A phenylalanine sits midway along a strand of the putative prefoldin subunit 6 from Cryptosporidium, in a site that continues across a loop and the faces of neighbouring helices. This protein is the target of a 63-residue minibinder. All structures and binding effects described here are computed, and none has been measured experimentally.

The target sequence is: MDFKSLETLTKEFVDTQKKYEQISERHRLLITQQSENDMVFKELEQLESDAVIFKLVGNVMVKQSLEDSKANVSKRLEYIKSELQSISKVSQDLQKTLIEKSSKIEKIQSKAS

The starting binder sequence is: MSAKERIEKALKKLEKMLEKFGNSEVVEQLKEIFEEKSESGEDYEPYLLTTDDDIFVVFRPVS

Backbone model:
């Protein structure tokens, strides 16, 4: 049994698993944020131009046009979509790595029996 | 429920949210805005829209 190799692979697996959990948590957060922004955008779309909107900027409530309000939320949605695409790619790569390391660990363990 | 009562209810709801952030200056600004809308004679339905990034206060005309 090569304990040095198994110990190294197990540590790498655990480290990769931690990264995958962190990415999964961020993914969940972004999905929640996307849903919130989506709901707000749909509400803004239903408003007529005679609605009066104020946005909190720092410590000041600033009057804002309906179009600027929609633009702000739309920009946030674009950012969230971009982040979700990036996270999906990283998540796939981490999953692939976890499977590969698990297979290597299993092979070493089966040889030691 | 009168327009005044709706506005006061919405303001109280917003005060609770904003107190979590320690932002009494914003609460006073909202009171001024709410009073202005109440005095305008127009009937508005005020409500809050929030995201992770923004807080919006909307005054929607009641038709």
């Amino acid at each position: 049994m090569d304990f040095k190799s198994l110990e190294t692979l197990t540590k790498e697996f655990v480290d990769t698993q931690k990264k995958y959990e962190q990415i999964s948590e961020r993914h969940r957060l972004l999905i929640t944020q996307q849903s919130e922004n989506d709901m707000v955008f749909k509400e803004l779309e239903q408003l007529e131009s005679d609605a009066v909107i104020f946005k909190l900027v720092g410590n000041v409530m600033v009057k804002q046009s309906l179009e600027d309000s929609k633009a702000n939320v739309s920009k946030r949605l674009e950012y969230i979509k971009s982040e979700l695409q990036s996270i999906s790619k990283v998540s796939q790569d981490l999953q692939k790595t976890l499977i590969e390391k698990s297979s290597k660990i299993e092979k070493i363990q089966s040889k030691a029996s | 429920m009168s327009a005044k009562e709706r506005i006061e209810k919405a303001l109280k709801k917003l005060e609770k949210m904003l107190e979590k952030f320690g932002n009494s200056e914003v609460v006073e600004q909202l009171k001024e805005i709410f009073e202005e809308k109440s005095e305008s004679g127009e009937d508005y339905e005020p409500y809050l829209l929030t995201t992770d990034d923004d807080i919006f206060v909307v005054f929607r005309p009641v038709s």

That phenylalanine is the target's F54. The binder's second strand runs beside it, with I55, V57 and F59 forming backbone hydrogen bonds to the target's L56, F54 and V52. The binder's second helix lies over the target's F54 and M61, while its first strand and an acidic loop face the target's helices. Each mutant is compared with the working design, the best so far, which is initially the starting sequence.

The first mutant changes Q to E at position 29, in the second helix, and L to A at position 49, in the first strand. It is predicted to impair binding. The binder's Q29 hydrogen-bonds to the backbone of the target's N59 and M61, whereas glutamate, lacking the amide donor, keeps only the bond to M61. Leucine 49 covers the target's V40, E43 and L44, but alanine reaches only V40. Either loss could be responsible.

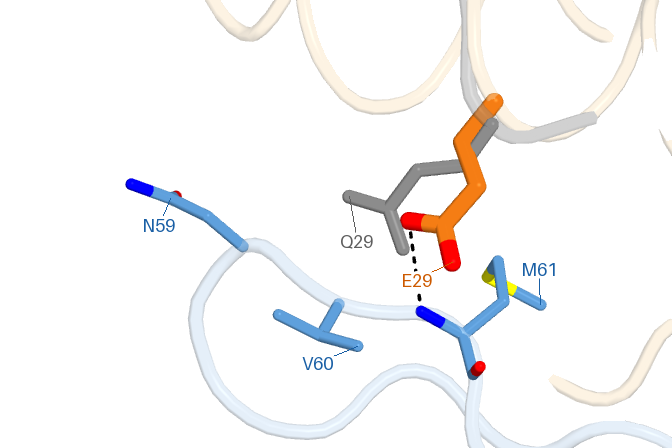
Q to E at position 29 beside the target's N59, V60 and M61, with the old side chain gray, the new one orange and target residues blue. Only one of the repeated predictions is pictured each time, with dashes for its possible hydrogen bonds; the text goes by what most predictions agree on, which may be fewer bonds.

Changing E to A at position 25 and L to A at position 30, both in the second helix, leaves the ranking essentially unchanged, and the working design stays. Position 25 only grazes the target's N59 with either residue. Alanine 30 still meets the target's M61, as leucine does, and the binder's I33 now joins it there, perhaps compensating for the smaller side chain.

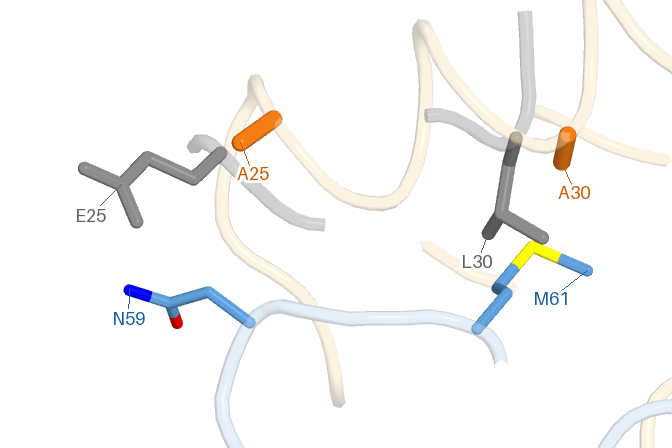
L to A at position 30 and E to A at position 25, with the target's N59 and M61.

A mutant with N to T at loop position 23 and R to M at position 60, in the second strand, ranks lower. Threonine touches the target's N59 without asparagine's hydrogen bond. Methionine keeps arginine's contact with the target's L47 and adds A51, but the binder's P61 loses that same alanine and its K37 leaves the target's V52. This end of the interface may be loosened, although the two changes cannot be separated.

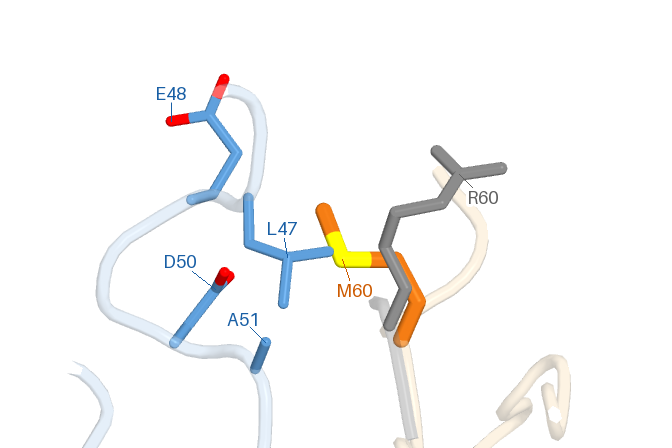
R to M at position 60, with the target's L47, E48, D50 and A51.

On its own, F to E at position 56, in the second strand, is predicted to diminish binding. The phenylalanine lies among the target's V40, I53, K55, S69 and V73, bridging strand and helices. Glutamate retains only I53 and K55, and the binder's nearby D52 loses its hydrogen bond to the target's N37. A carboxylate, which is costly to remove from water, is probably a poor substitute for a ring in this largely nonpolar hollow.

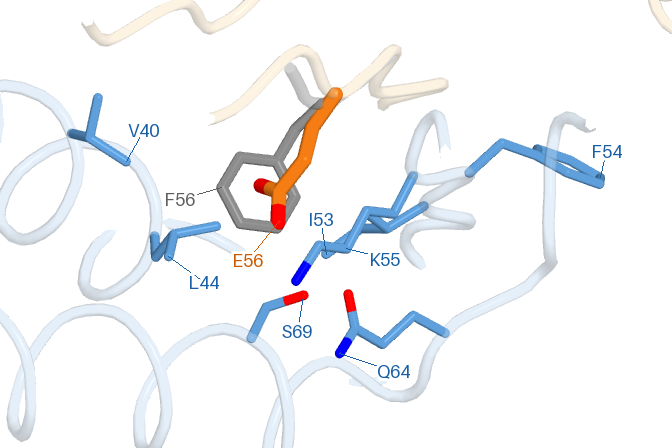
F to E at position 56, with the target's V40, L44, I53, K55 and S69.

The next mutant combines V to T at position 26, in the second helix, with D to K at position 53, in the acidic loop. Predicted binding hardly moves, and neither change is kept. Threonine preserves valine's contacts with the target's L56 and M61 and hydrogen-bonds to the backbone of N59, while the binder's Q29 loses its bond there. Lysine, like aspartate, rests against the target's R76, and the pairing of positive charges appears to be tolerated.

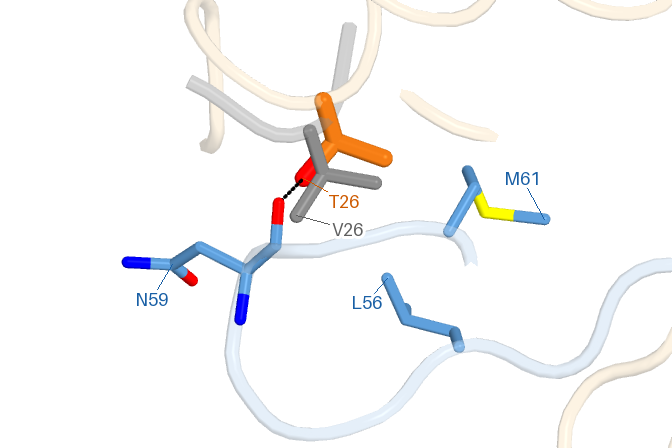
V to T at position 26, with the target's L56, N59 and M61.

With Y to L at position 44, in the first strand, the design ranks lower. Tyrosine only brushes the target's V52, and leucine has no lasting contact with the target. The binder's P61 also slips away from the target's A51. Such small losses explain the result poorly; the ring may help to support the binder's own fold.

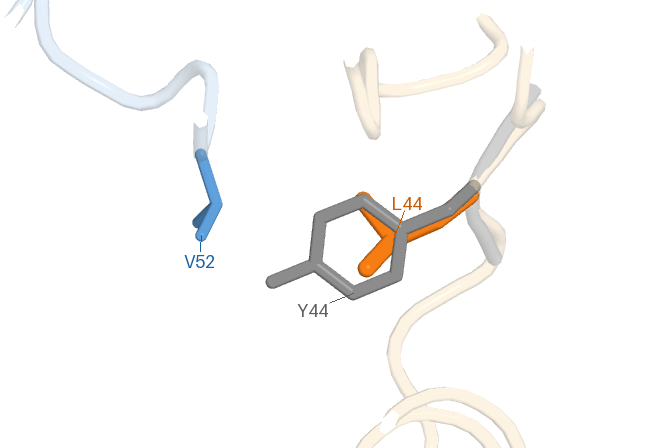
Y to L at position 44, with the target's V52.

Pairing N to P at loop position 23 with P to V at position 61, at the end of the second strand, has little predicted effect on binding, and the working design is retained. Proline 23 gives up the hydrogen bond to the target's N59. Valine 61 keeps contact with the target's D50 but not A51. Unless the changes offset each other, neither lost interaction matters much.

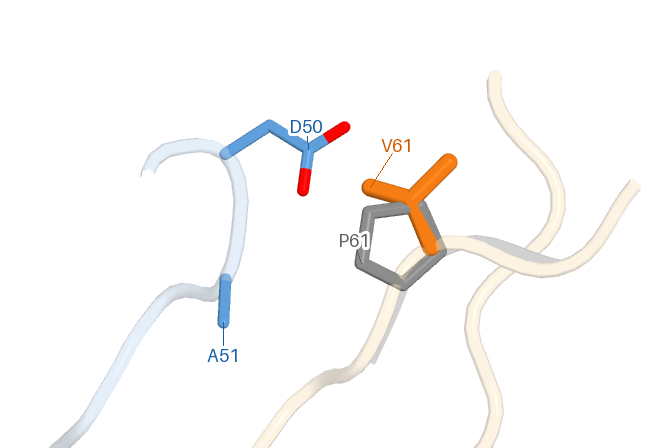
P to V at position 61, with the target's D50 and A51.

G to A at position 22, in the loop before the second helix, ranks level with the working design and is set aside. Neither residue makes a persistent contact with the target, and the loop seems to accommodate the added methyl group.

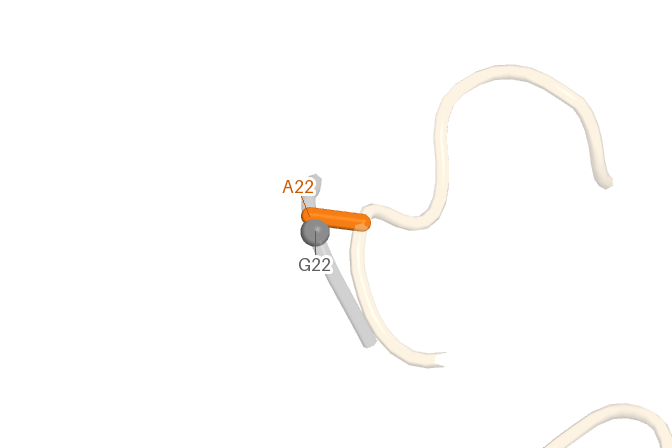
G to A at position 22, with no target residue near enough to be drawn.

V to A at position 26, in the second helix, is predicted to leave binding much as it is, so valine remains. Where valine sits against the target's L56, N59 and M61, alanine only skims them. The binder's Q29 gains contact with the target's V60 but loses its hydrogen bond to N59, and the binder's K37 leaves the target's V52. The bulk of valine appears dispensable.

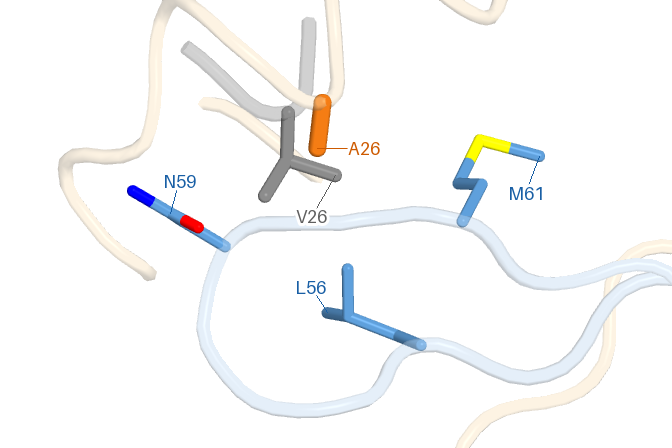
V to A at position 26, with the target's L56, N59 and M61.

The mutant with K to L at position 37, in the second helix, and P to V at position 61 is predicted to improve binding, and it becomes the working design. Leucine meets the target's V52, as lysine does, but offers this nonpolar neighbour a branched, uncharged side chain. Valine 61, a residue well suited to strands, again touches the target's D50 without A51. Its neutral result alongside proline 23 points toward leucine as the source of the gain, but neither change is tested alone.

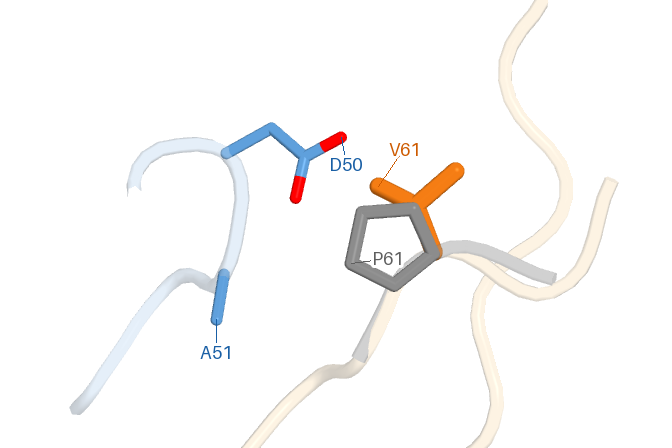
P to V at position 61, with the target's D50 and A51.

Introducing Y to W at position 44 and F to E at position 56, one in each strand, is predicted to impair binding. Tryptophan lies against the target's V52, as tyrosine now does. Glutamate hydrogen-bonds to the target's S69 but abandons V40 and V73, and the binder's D52 and D53 lose their interactions with the target's N37 and R76, respectively. Because glutamate 56 is unfavourable alone, the result says little about tryptophan.

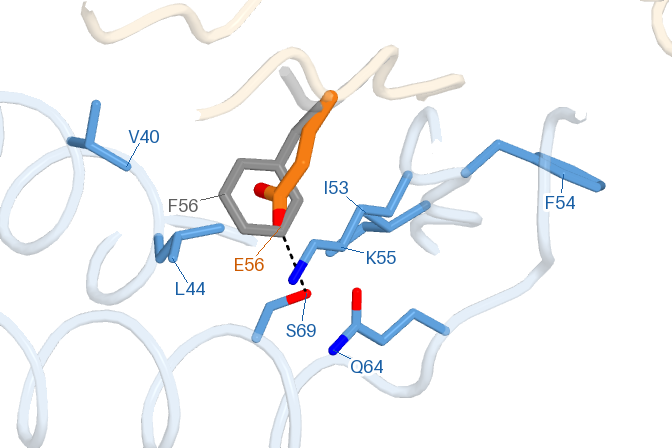
F to E at position 56, with the target's V40, L44, I53, K55 and S69.

R to K at position 60, in the second strand, makes no appreciable difference to the ranking and is not adopted. In this background both side chains make only glancing contact with the target's L47. Each is long and positively charged, which probably makes them interchangeable here.

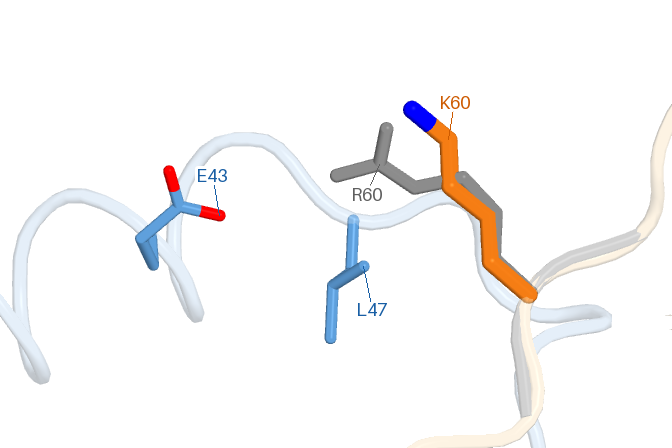
R to K at position 60, with the target's E43 and L47.

A mutant carrying D to Q at loop position 53 and F to E at position 59, in the second strand, ranks far lower. Glutamine still lies against the target's R76. Glutamate keeps the backbone hydrogen bond to the target's V52 but loses the ring contact with F54, while the binder's V58 and V61 part from the target's I53 and D50. Since position 53 tolerates even lysine in an earlier mutant, replacing the aromatic ring with a charge is the likelier cause.

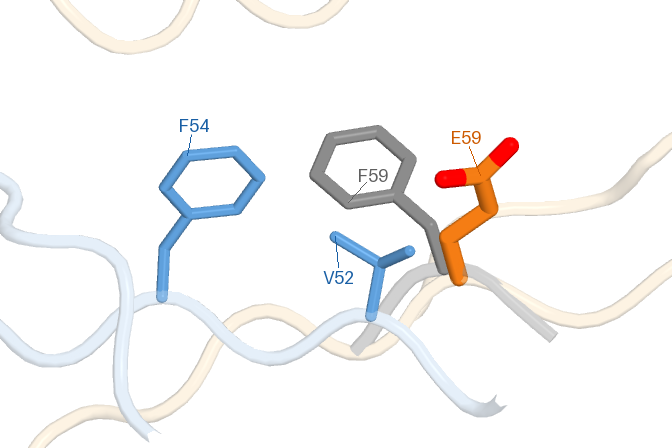
F to E at position 59, with the target's V52 and F54.

Changing D to Y at position 54, in the acidic loop, and I to Y at position 55, where the second strand begins, is predicted to be about neutral for binding. The working design stands. Tyrosine 54 trades a salt bridge with the target's K55 for contact with K55, N72 and V73 and a hydrogen bond to the backbone of N72. Tyrosine 55 preserves the backbone pairing and side-chain contact with the target's L56. The added surface may simply balance the lost salt bridge.

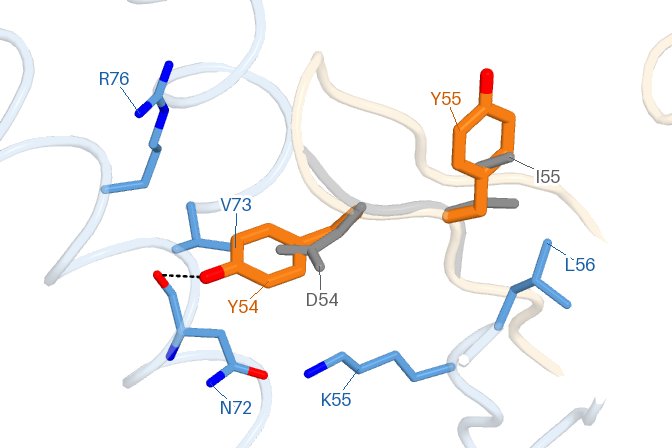
D to Y at position 54 and I to Y at position 55, with the target's K55, L56, N72, V73 and R76.

Together, Q to E at helix position 29 and F to I at strand position 59 are predicted to diminish binding sharply. Glutamate touches the target's M61 but makes neither of glutamine's hydrogen bonds to the backbone of N59 and M61. Isoleucine keeps both the pairing with the target's V52 and contact with F54, though it may fit there less well than a flat ring. Each position is also altered in another lower-ranking mutant, so the blame cannot be assigned to one.

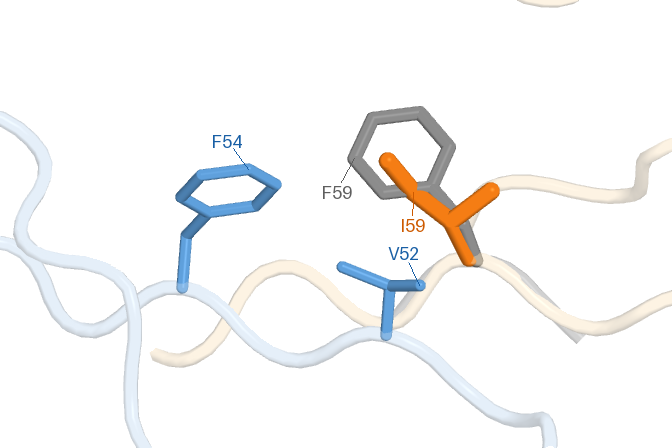
F to I at position 59, with the target's V52 and F54.

L to M at position 49, in the first strand, with I to V at position 55, in the second, ranks on a par with the working design and is not carried forward. Methionine covers the target's V40, E43 and L44 just as leucine does, and valine maintains the pairing and contact with the target's L56. Elsewhere, the binder's D53 gains a salt bridge to the target's R76 and its F56 loses the target's I53. Both positions seem to accept similar nonpolar residues.

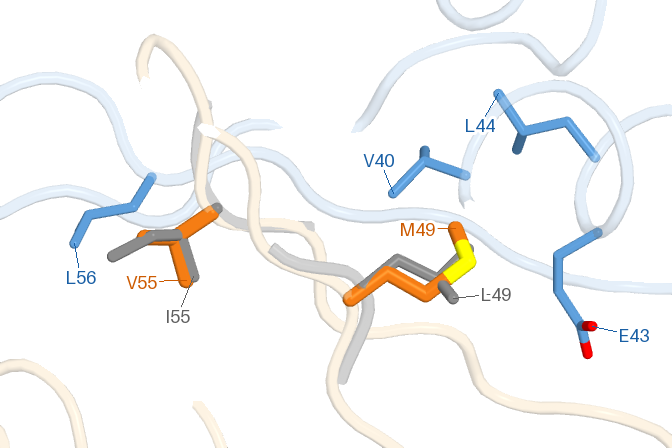
L to M at position 49 and I to V at position 55, with the target's V40, E43, L44 and L56.

When F to E at strand position 56 is made alone in the current working design, the mutant ranks lower. Glutamate finds hydrogen bonds to the target's Q64 and S69, but loses the ring's contacts with V40 and V73. The binder's T51 also leaves the target's V40, and its D52 no longer bonds to the target's N37. New polar interactions apparently do not repay the emptying of the hollow.

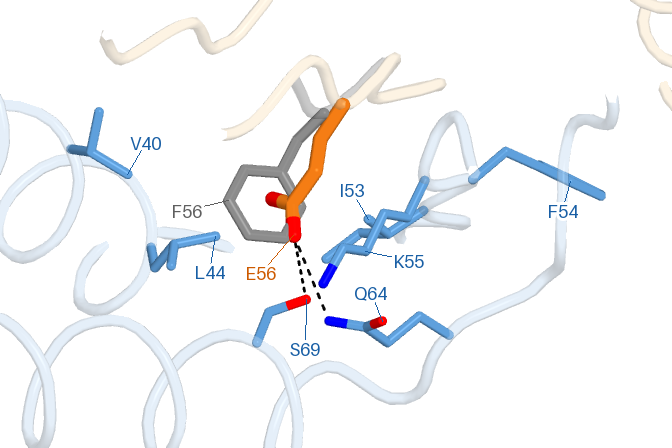
F to E at position 56, with the target's V40, I53, K55, Q64 and S69.

I to L at position 55 and F to P at position 59, both in the second strand, are jointly predicted to impair binding. Leucine reproduces isoleucine's interactions with the target's L56. Proline still touches the target's F54, but it has no backbone amide hydrogen and the hydrogen bond to V52 disappears, as does the contact between the binder's V61 and the target's D50. Given the tolerance seen at position 55, proline is the probable cause.

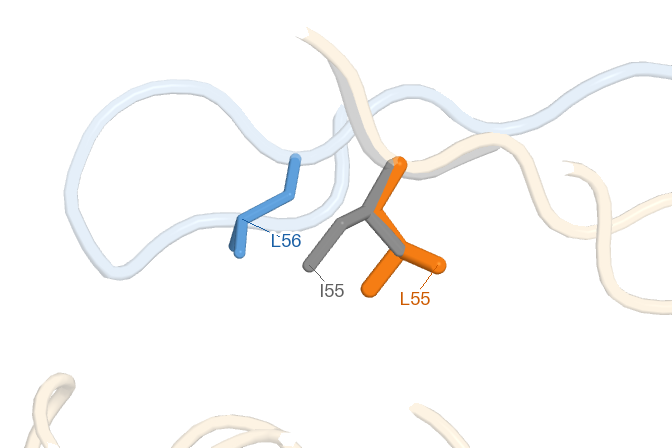
I to L at position 55, with the target's L56.

V to A at helix position 26, now made alongside L37 and V61, is predicted to boost binding and is adopted into the working design. Alanine again has only faint contact with the target's L56, N59 and M61, all of which valine rests against. This time the binder's N23 gains a hydrogen bond to the backbone of the target's G58, and its E25 and I33 reach the target's N59 and M61, respectively. The smaller residue may let the helix settle closer, but the same change is neutral in the starting design, so any benefit seems to depend on context.

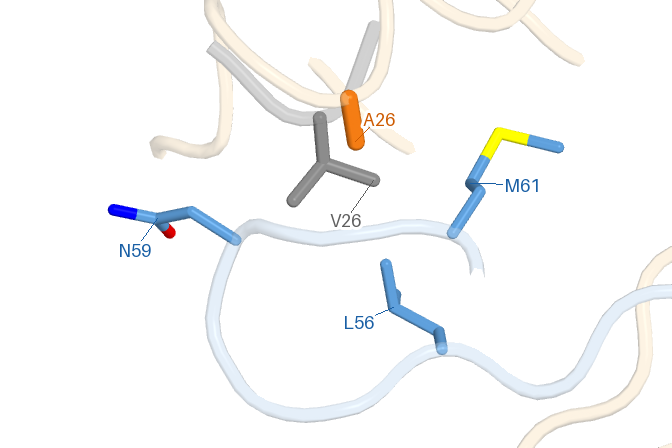
V to A at position 26, with the target's L56, N59 and M61.

The best design overall therefore carries V to A at position 26, K to L at position 37 and P to V at position 61. It ranks higher than the starting design, and its interface is predicted with confidence.

Its sequence is: MSAKERIEKALKKLEKMLEKFGNSEAVEQLKEIFEELSESGEDYEPYLLTTDDDIFVVFRVVS

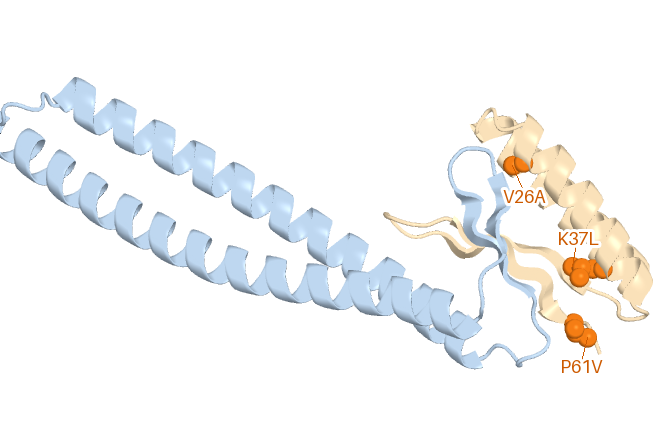
The final complex, with the target pale blue, the binder pale orange and the side chains that differ from the start shown as orange spheres.

For this target, the predictions favor a binder strand that pairs with the backbone of the target's V52, F54 and L56 and carries aromatic side chains on both faces. The binder's F56 fills the hollow by the target's V40, I53 and V73, and its F59 lies against the target's F54. Glutamate is to be avoided at position 56, and every mutant replacing F59, whether with glutamate, isoleucine or proline, ranks lower, although each includes another change.

Around that strand, the predictions favor a long nonpolar residue such as leucine or methionine at binder position 49, over the target's V40 and L44, and tyrosine rather than leucine at position 44. Glutamine at position 29, bonding to the backbone of the target's N59 and M61, appears preferable to glutamate, again on the evidence of paired changes. Leucine at position 37, beside the target's V52, is favored together with valine at position 61, and with those in place a small residue suits position 26. Binder positions 22 and 53 to 55 tolerate variation, but added contacts there bring no predicted gain in binding.